# Side-chain replacements in a minibinder against UPF0102 protein LY56_00709

A protein surface that mixes oily side chains with charged and polar groups poses a double problem: a binder must cover the former without leaving the latter stripped of water and short of partners. The site considered here, on UPF0102 protein LY56_00709 from Rhodobacterales, spread such a mixture across helices, strands and loops. All structures and changes in binding were predicted by computation, and none was confirmed by measurement.

Target sequence: MRQERNYHAGLAAETSVLRQYLAAGYALLAQRFRGDQGEIDLILQRGDDVIFVEVKKSRTFEAAALRLGSRQIARILDTASEFLGTQPRGQLTPTRFDVALVNSVGEVTVLENALAP

Starting minibinder, 90 residues: SKFTKKELELLRTLLINLIKIFLKKKIEEIKEKGFSKKEAFEATQKNLKEAFNLFKKVKEDEPELFPEGENLEELAKKIFDEVFEKVMNQ

Structure prediction before any mutation:
């Protein structure tokens, strides 16, 4: 990751993740969607499904787990519900929550459906 | 606690899934080096210890994620054994 141009370092990680989803056939619905309670990094669509993606730039899974283990998940779920209110099927929209981990060399690991066993 | 029971279940599920993918990646790296199954198992015992230490650290921060009296070493071992067998058999 370029450190000398430290503007939008988080945006670079999000862009790498977005490109991977676009290549896999997803369409972008929103980037950095801001609700009353929080923000969602990427919101995508494939067919009727809406996919909420949280992008974490982290060198270890420990750091990623701790960042997600605070009060963030409640805020993310509230923000997702707010976005769904703008969709034709509202809260009945089929949804998925993914976590995308981006390491220091820009490699992306996607945990699809992260809130399911 | 500031989380509902449902939110705690989701967060615990997320933590376990993150540990699974961490272990999967580490075991795959060792498998790709061409070790035997026994050699791979021995080489990845440090990663089992890392998973156990991660559970302990998360419990210090969010004890509600773990049922009272849950043995974190047994939890980490169960997860490691499942992931190890899946990776080595695939």
């Amino acid at each position: 990751m370029r450190q000398e141009r430290n503007y939008h370092a988080g945006l670079a990680a999000e862009t790498s993740v977005l490109r991977q989803y676009l290549a896999a056939g997803y369409a972008l619905l929103a980037q950095r969607f801001r609700g009353d309670q929080g923000e969602i990094d990427l919101i995508l669509q494939r067919g009727d499904d809406v996919i909420f993606v949280e992008v974490k730039k982290s060198r270890t899974f420990e750091a990623a787990a701790l960042r997600l283990g605070s009060r963030q998940i409640a805020r993310i779920l509230d923000t997702a519900s707010e976005f769904l209110g703008t969709q034709p099927r509202g809260q009945l929209t089929p949804t998925r929550f993914d976590v995308a981990l981006v390491n220091s060399v820009g490699e992306v690991t996607v945990l699809e459906n992260a809130l399911a066993p | 606690s500031k989380f509902t029971k449902k939110e705690l279940e989701l967060l615990r599920t997320l933590l376990i899934n993150l540990i699974k993918i961490f272990l999967k990646k580490k075991i795959e790296e060792i498998k790709e080096k061409g070790f035997s199954k026994k050699e791979a198992f021995e080489a990845t015992q440090k990663n089992l210890k890392e998973a156990f230490n991660l559970f302990k650290k998360v419990k210090e921060d969010e004890p509600e994620l773990f049922p009272e009296g849950e043995n974190l070493e047994e939890l980490a071992k169960k997860i490691f054994d499942e992931v190890f067998e899946k990776v080595m058999n695939q």

Each variant carried one binder replacement and was compared with the parent, meaning the best design up to that point. The parent changed only where stated.

1. I21L altered a residue of binder helix 1 that rested against target T109. Next to the parent, the variant was predicted to bind better, and it became the new parent. Leucine kept that contact and also reached target F61, a possible source of the gain in this background.

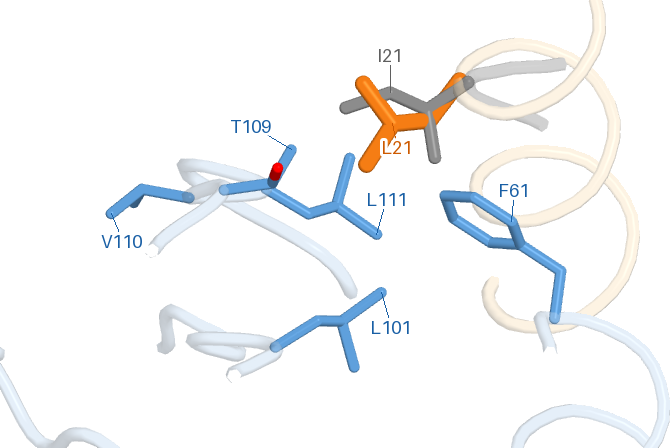
I21L near target F61, T109 and L111, with the old side chain gray, the new one orange and target residues blue. These views use one predicted model apiece and draw its polar contacts as dashes; the text follows the consensus of the predictions, so the two can differ.

2. L54Y replaced a helix 2 leucine that lay against target E62 and A65. The prediction was a loss for binding. Tyrosine met target L66 instead, and binder K57 lost its salt bridge to target E62, suggesting that the larger ring disturbed its neighbours.

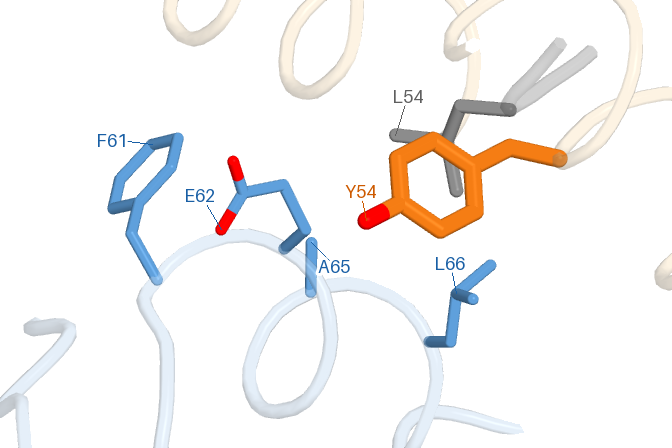
L54Y beside target E62, A65 and L66.

3. T13L changed a helix 1 threonine nestled against target L115, A116 and P117. The predicted direction of binding was steeply downward. No reliable bound arrangement emerged, so contacts could not explain the result, although leucine may have been too bulky for this spot.

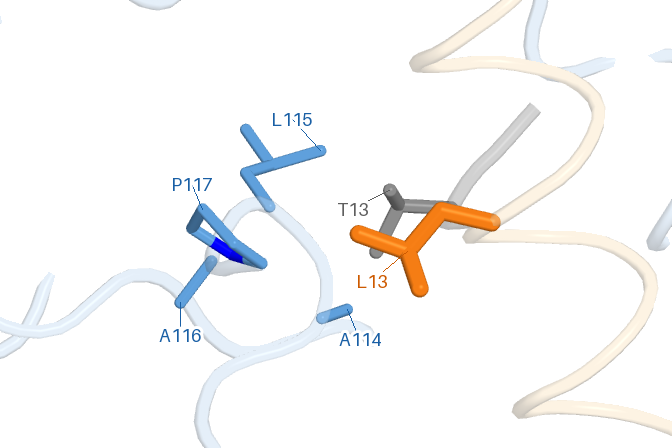
T13L with target A114, L115, A116 and P117.

4. D61R reversed the charge of a helix 2 residue that only grazed target L66. Under this replacement, predicted affinity went up, and the variant became the parent. Arginine formed a hydrogen bond to the backbone of target L66, while binder K25 lost one to target T109. A long, positive side chain probably suited this position because it could reach the target and donate to a carbonyl.

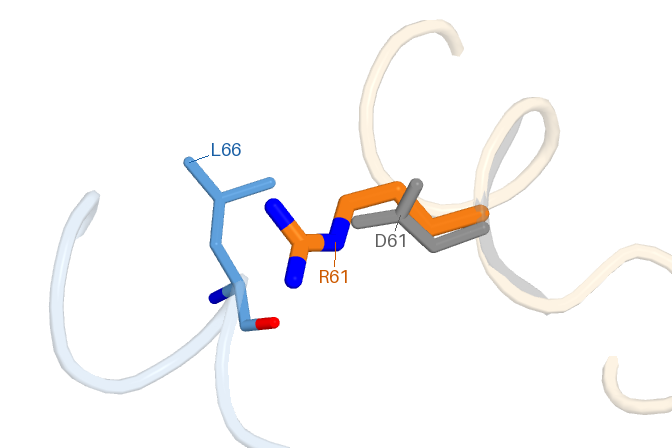
D61R beside target L66.

5. L11A shortened a helix 1 side chain that, in this parent, touched target I73. The variant was predicted to bind far better than the parent and was carried forward. Alanine sat against target S70, binder F3 gained contact with target A74, and binder L10 reached target L77 and L115. Although some contacts elsewhere were lost, removing bulk probably let this end of the helix settle closer.

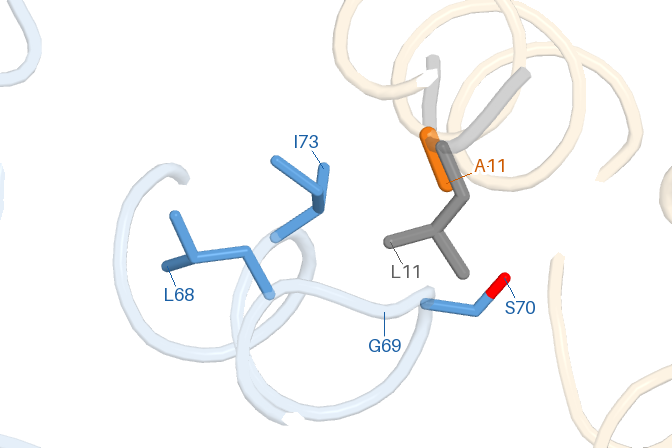
L11A among target L68, G69, S70 and I73.

6. F22M exchanged a helix 1 ring, which leaned on target F61, for a flexible chain. In the model, this was a non-event for binding. Methionine touched the same residue, suggesting that the contact did not require an aromatic partner.

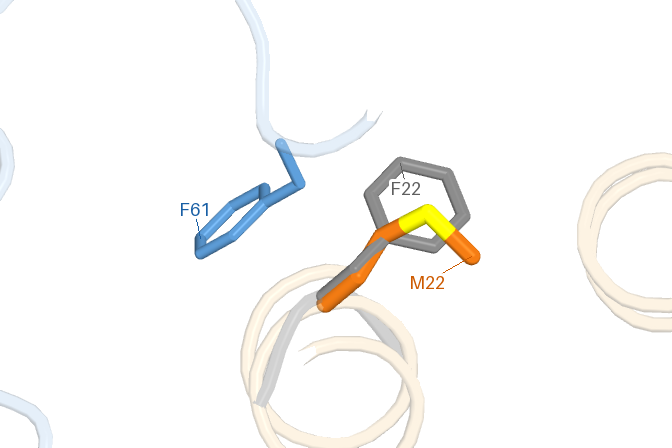
F22M beside target F61.

7. L21I restored the starting residue where leucine now touched target F61, T109 and L111. Predicted binding moved in neither direction, and leucine stayed. Isoleucine lost target F61, while binder L18 and L54 picked up target L68 and L66, respectively. These contacts may have compensated; in any case, the earlier advantage of leucine did not recur in this parent.

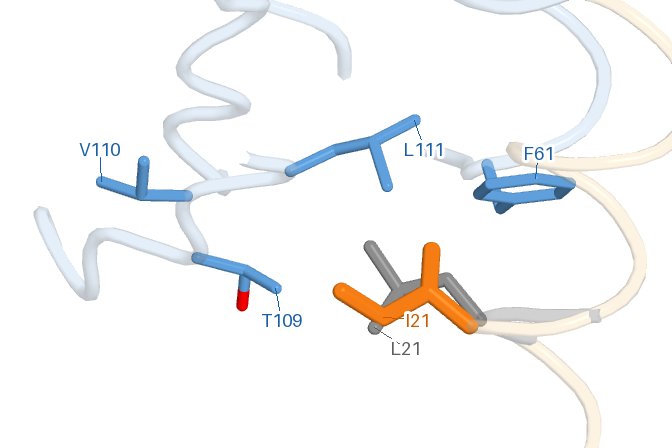
L21I near target F61, T109 and L111.

8. L8K put a charge at a helix 1 position that merely brushed target S70. Computed affinity held steady. Lysine made equally little contact, as would be expected at the rim of an interface.

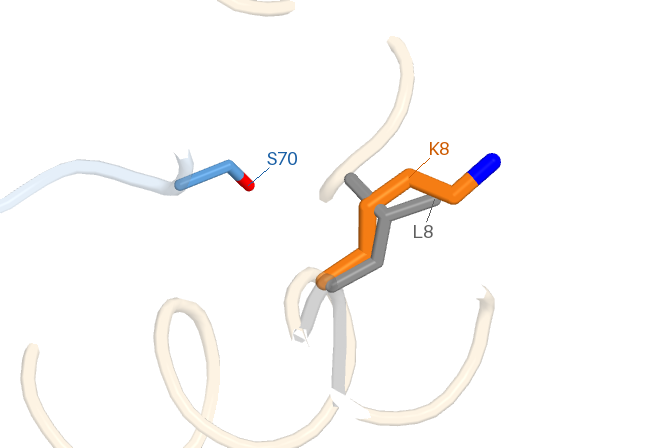
L8K near target S70.

9. F22Y added a hydroxyl to the binder ring lying against target F61. Variant and parent were predicted to bind about equally well. Tyrosine preserved the contact, and its hydroxyl apparently neither helped nor interfered.

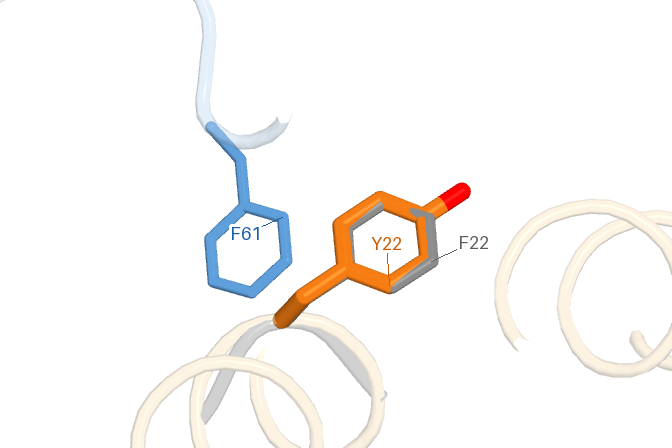
F22Y beside target F61.

10. A11D placed a carboxylate where the binder's alanine met target S70. The model indicated a large loss for binding. Aspartate only skimmed target L68, G69, S70 and I73, and binder F3, L10 and T13 each lost a contact. Like leucine, it probably took up too much room, with the added cost of drawing a charge out of water.

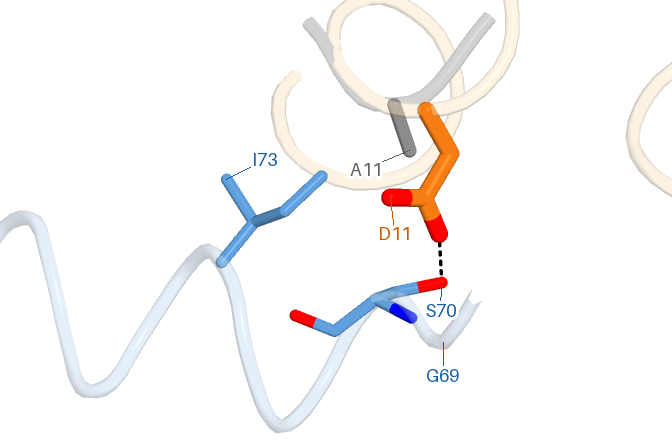
A11D with target G69, S70 and I73.

11. L8I moved the branch point of the binder leucine at the fringe of target S70. The computed trend in binding was flat. Isoleucine remained just as peripheral, which, together with the lysine result, suggested a permissive position.

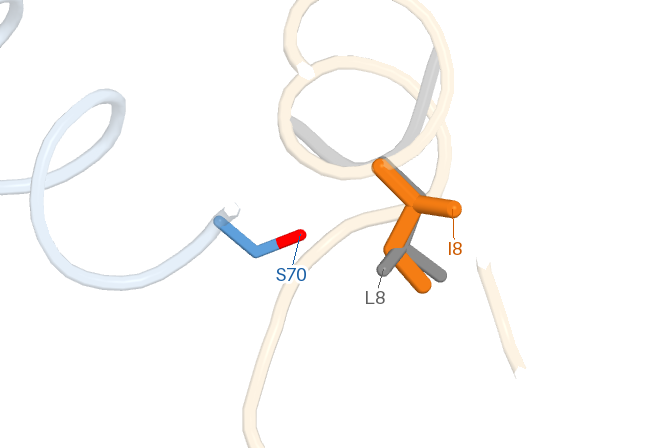
L8I near target S70.

12. N17L removed a helix 1 amide that touched target L111 and hydrogen-bonded to the backbone of target A114 and A116. Predicted affinity fell sharply. Leucine retained the L111 contact but could form neither bond, and binder T13 lost target L115 and A116. The amide had probably held the target's terminal loop against the helix.

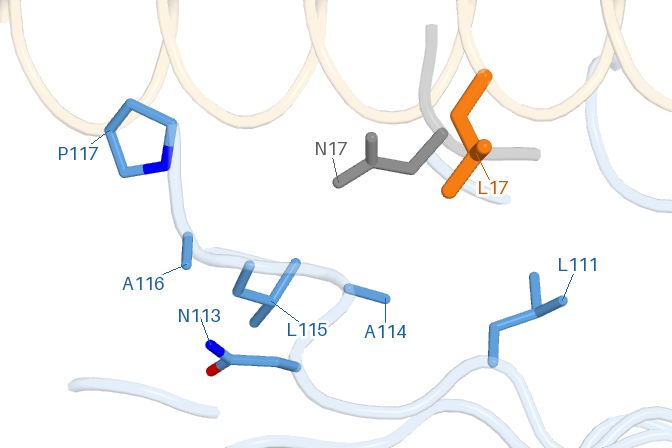
N17L with target L111, A114, L115 and A116.

13. L14V trimmed a helix 1 residue in contact with target L68, A114 and L115. The variant was expected to bind about as well as the parent. Valine reached all the same partners, so a smaller hydrophobic group appeared sufficient.

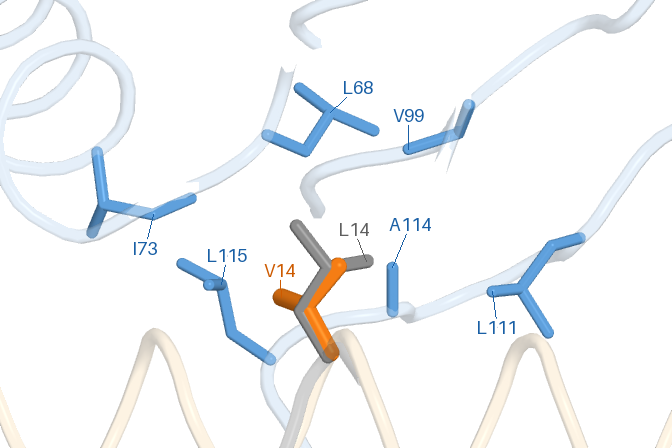
L14V among target L68, A114 and L115.

14. K57R replaced the helix 2 lysine that formed a salt bridge with target E62. The change was neutral for predicted binding. Arginine kept the bridge and also touched target L66, suggesting that the charge pairing mattered more than the added surface.

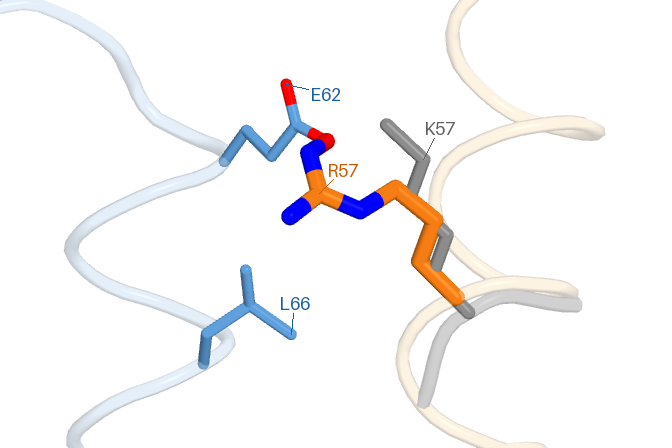
K57R beside target E62 and L66.

15. E62N changed the binder's own E62, a loop residue that lay against target S70 and hydrogen-bonded to both its backbone and its side chain. Modelled binding turned strongly downward. Asparagine lost these bonds and scarcely reached target G69 and S70. Its shorter, neutral side chain was probably a poor substitute for the carboxylate as an acceptor.

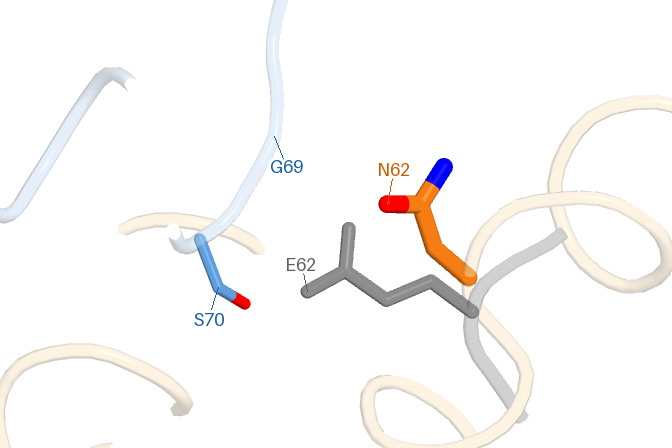
Binder E62N near target G69 and S70.

16. L15M altered a helix 1 leucine with only a glancing contact to target A65. Predicted affinity stayed about level. Methionine found no lasting partner on the target, and there had presumably been little to lose.

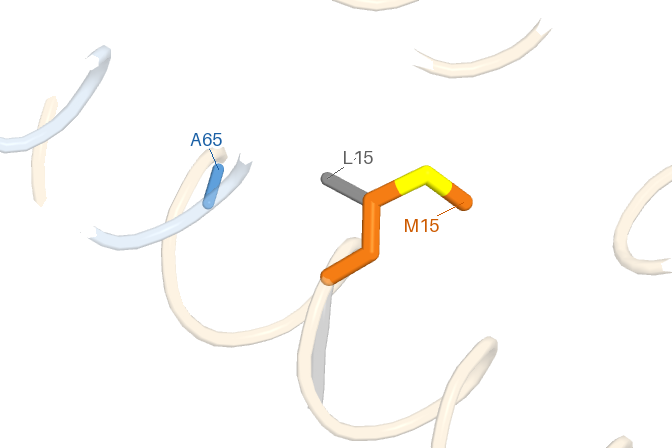
L15M near target A65.

17. N17F put an aromatic ring in place of the binder asparagine that touched target L111 and bonded to the backbone of target A114 and A116. Compared with the parent, the variant was predicted to bind far worse. Phenylalanine kept only the L111 contact, and binder T13 parted from target L115, A116 and P117. As with leucine, nonpolar surface apparently could not repay the missing hydrogen bonds.

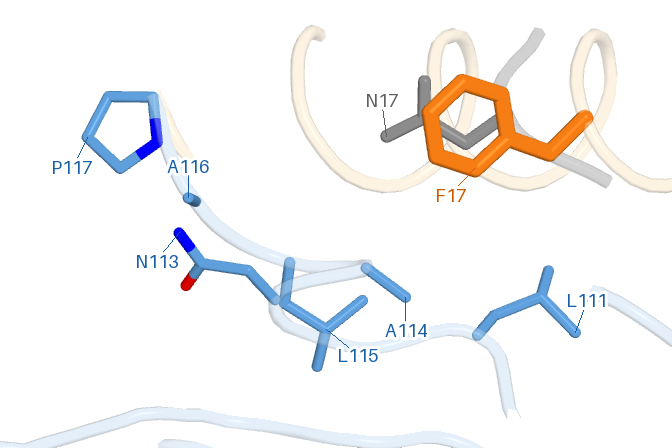
N17F with target L111, A114, A116 and P117.

18. E62L made a nonpolar residue of the binder glutamate bonded to target S70. This was a heavy loss for computed binding. Leucine only brushed target L68 and G69, and binder F3, L10 and A11 each lost a contact, although binder R61 gained a hydrogen bond to the backbone of target L68. Both replacements of this glutamate had removed the bonds to target S70, the likely common cause.

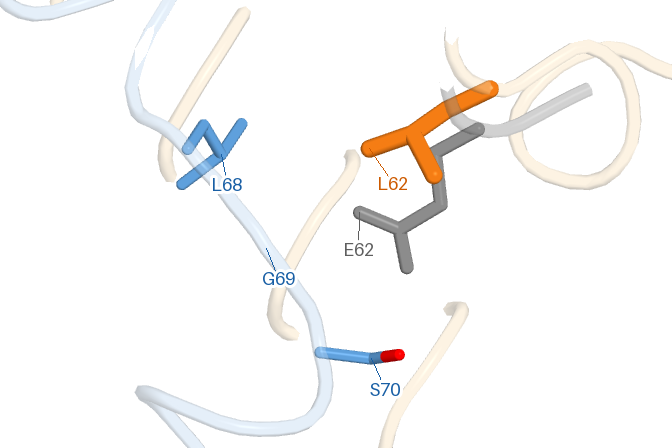
Binder E62L near target L68, G69 and S70.

19. R61K exchanged the binder arginine, which in this comparison simply rested on target L66, for another long cation. Predicted binding showed no clear shift. Lysine hydrogen-bonded to the backbone of target L66, as arginine had when introduced, so either residue seemed able to serve.

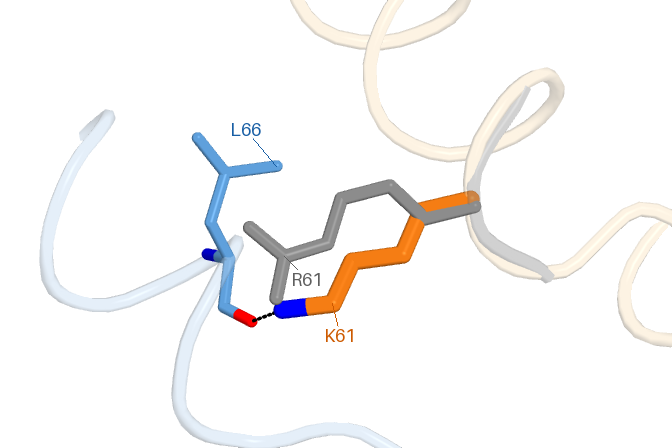
R61K beside target L66.

The best design overall was variant 5, which combined I21L, D61R and L11A. It was predicted to bind far better than the starting design, and its interface was modelled with confidence.

Final sequence: SKFTKKELELARTLLINLIKLFLKKKIEEIKEKGFSKKEAFEATQKNLKEAFNLFKKVKEREPELFPEGENLEELAKKIFDEVFEKVMNQ

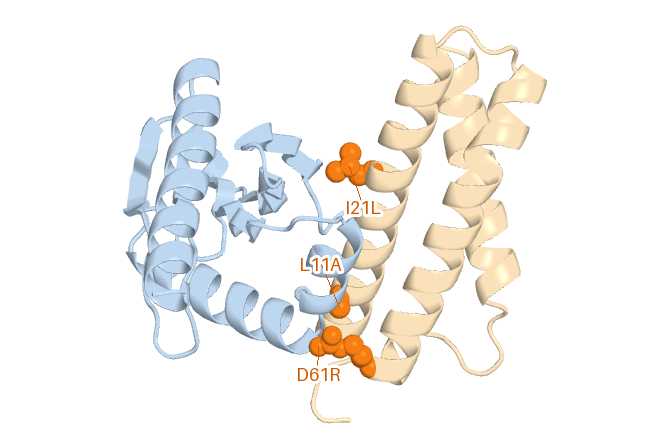
The final complex, with the target pale blue, the binder pale orange and the side chains that differ from the start as orange spheres.

The predictions favored a binder with a hydrophobic helical face held in register by precise polar contacts. Binder L10, L14 and L18 covered nonpolar residues that included target L68, I73, L111 and L115, while binder L21 and F22 met target F61. The key polar groups appeared to be binder N17, bonded to the backbone of target A114 and A116, and binder E62, bonded to target S70. Small side chains were preferred at two binder positions, alanine at 11 and threonine at 13. On helix 2, the models favored leucine over tyrosine at 54 and accepted either lysine or arginine at 57 and 61.

Binder positions 8, 14, 15 and 22 tolerated the replacements tried, and leucine at 21 was at least as good as isoleucine. The choices to avoid, according to the predictions, were added bulk at 11, 13 or 54, aspartate at 11 or 61, and side chains at 17 or 62 that gave up the hydrogen bonds to the target.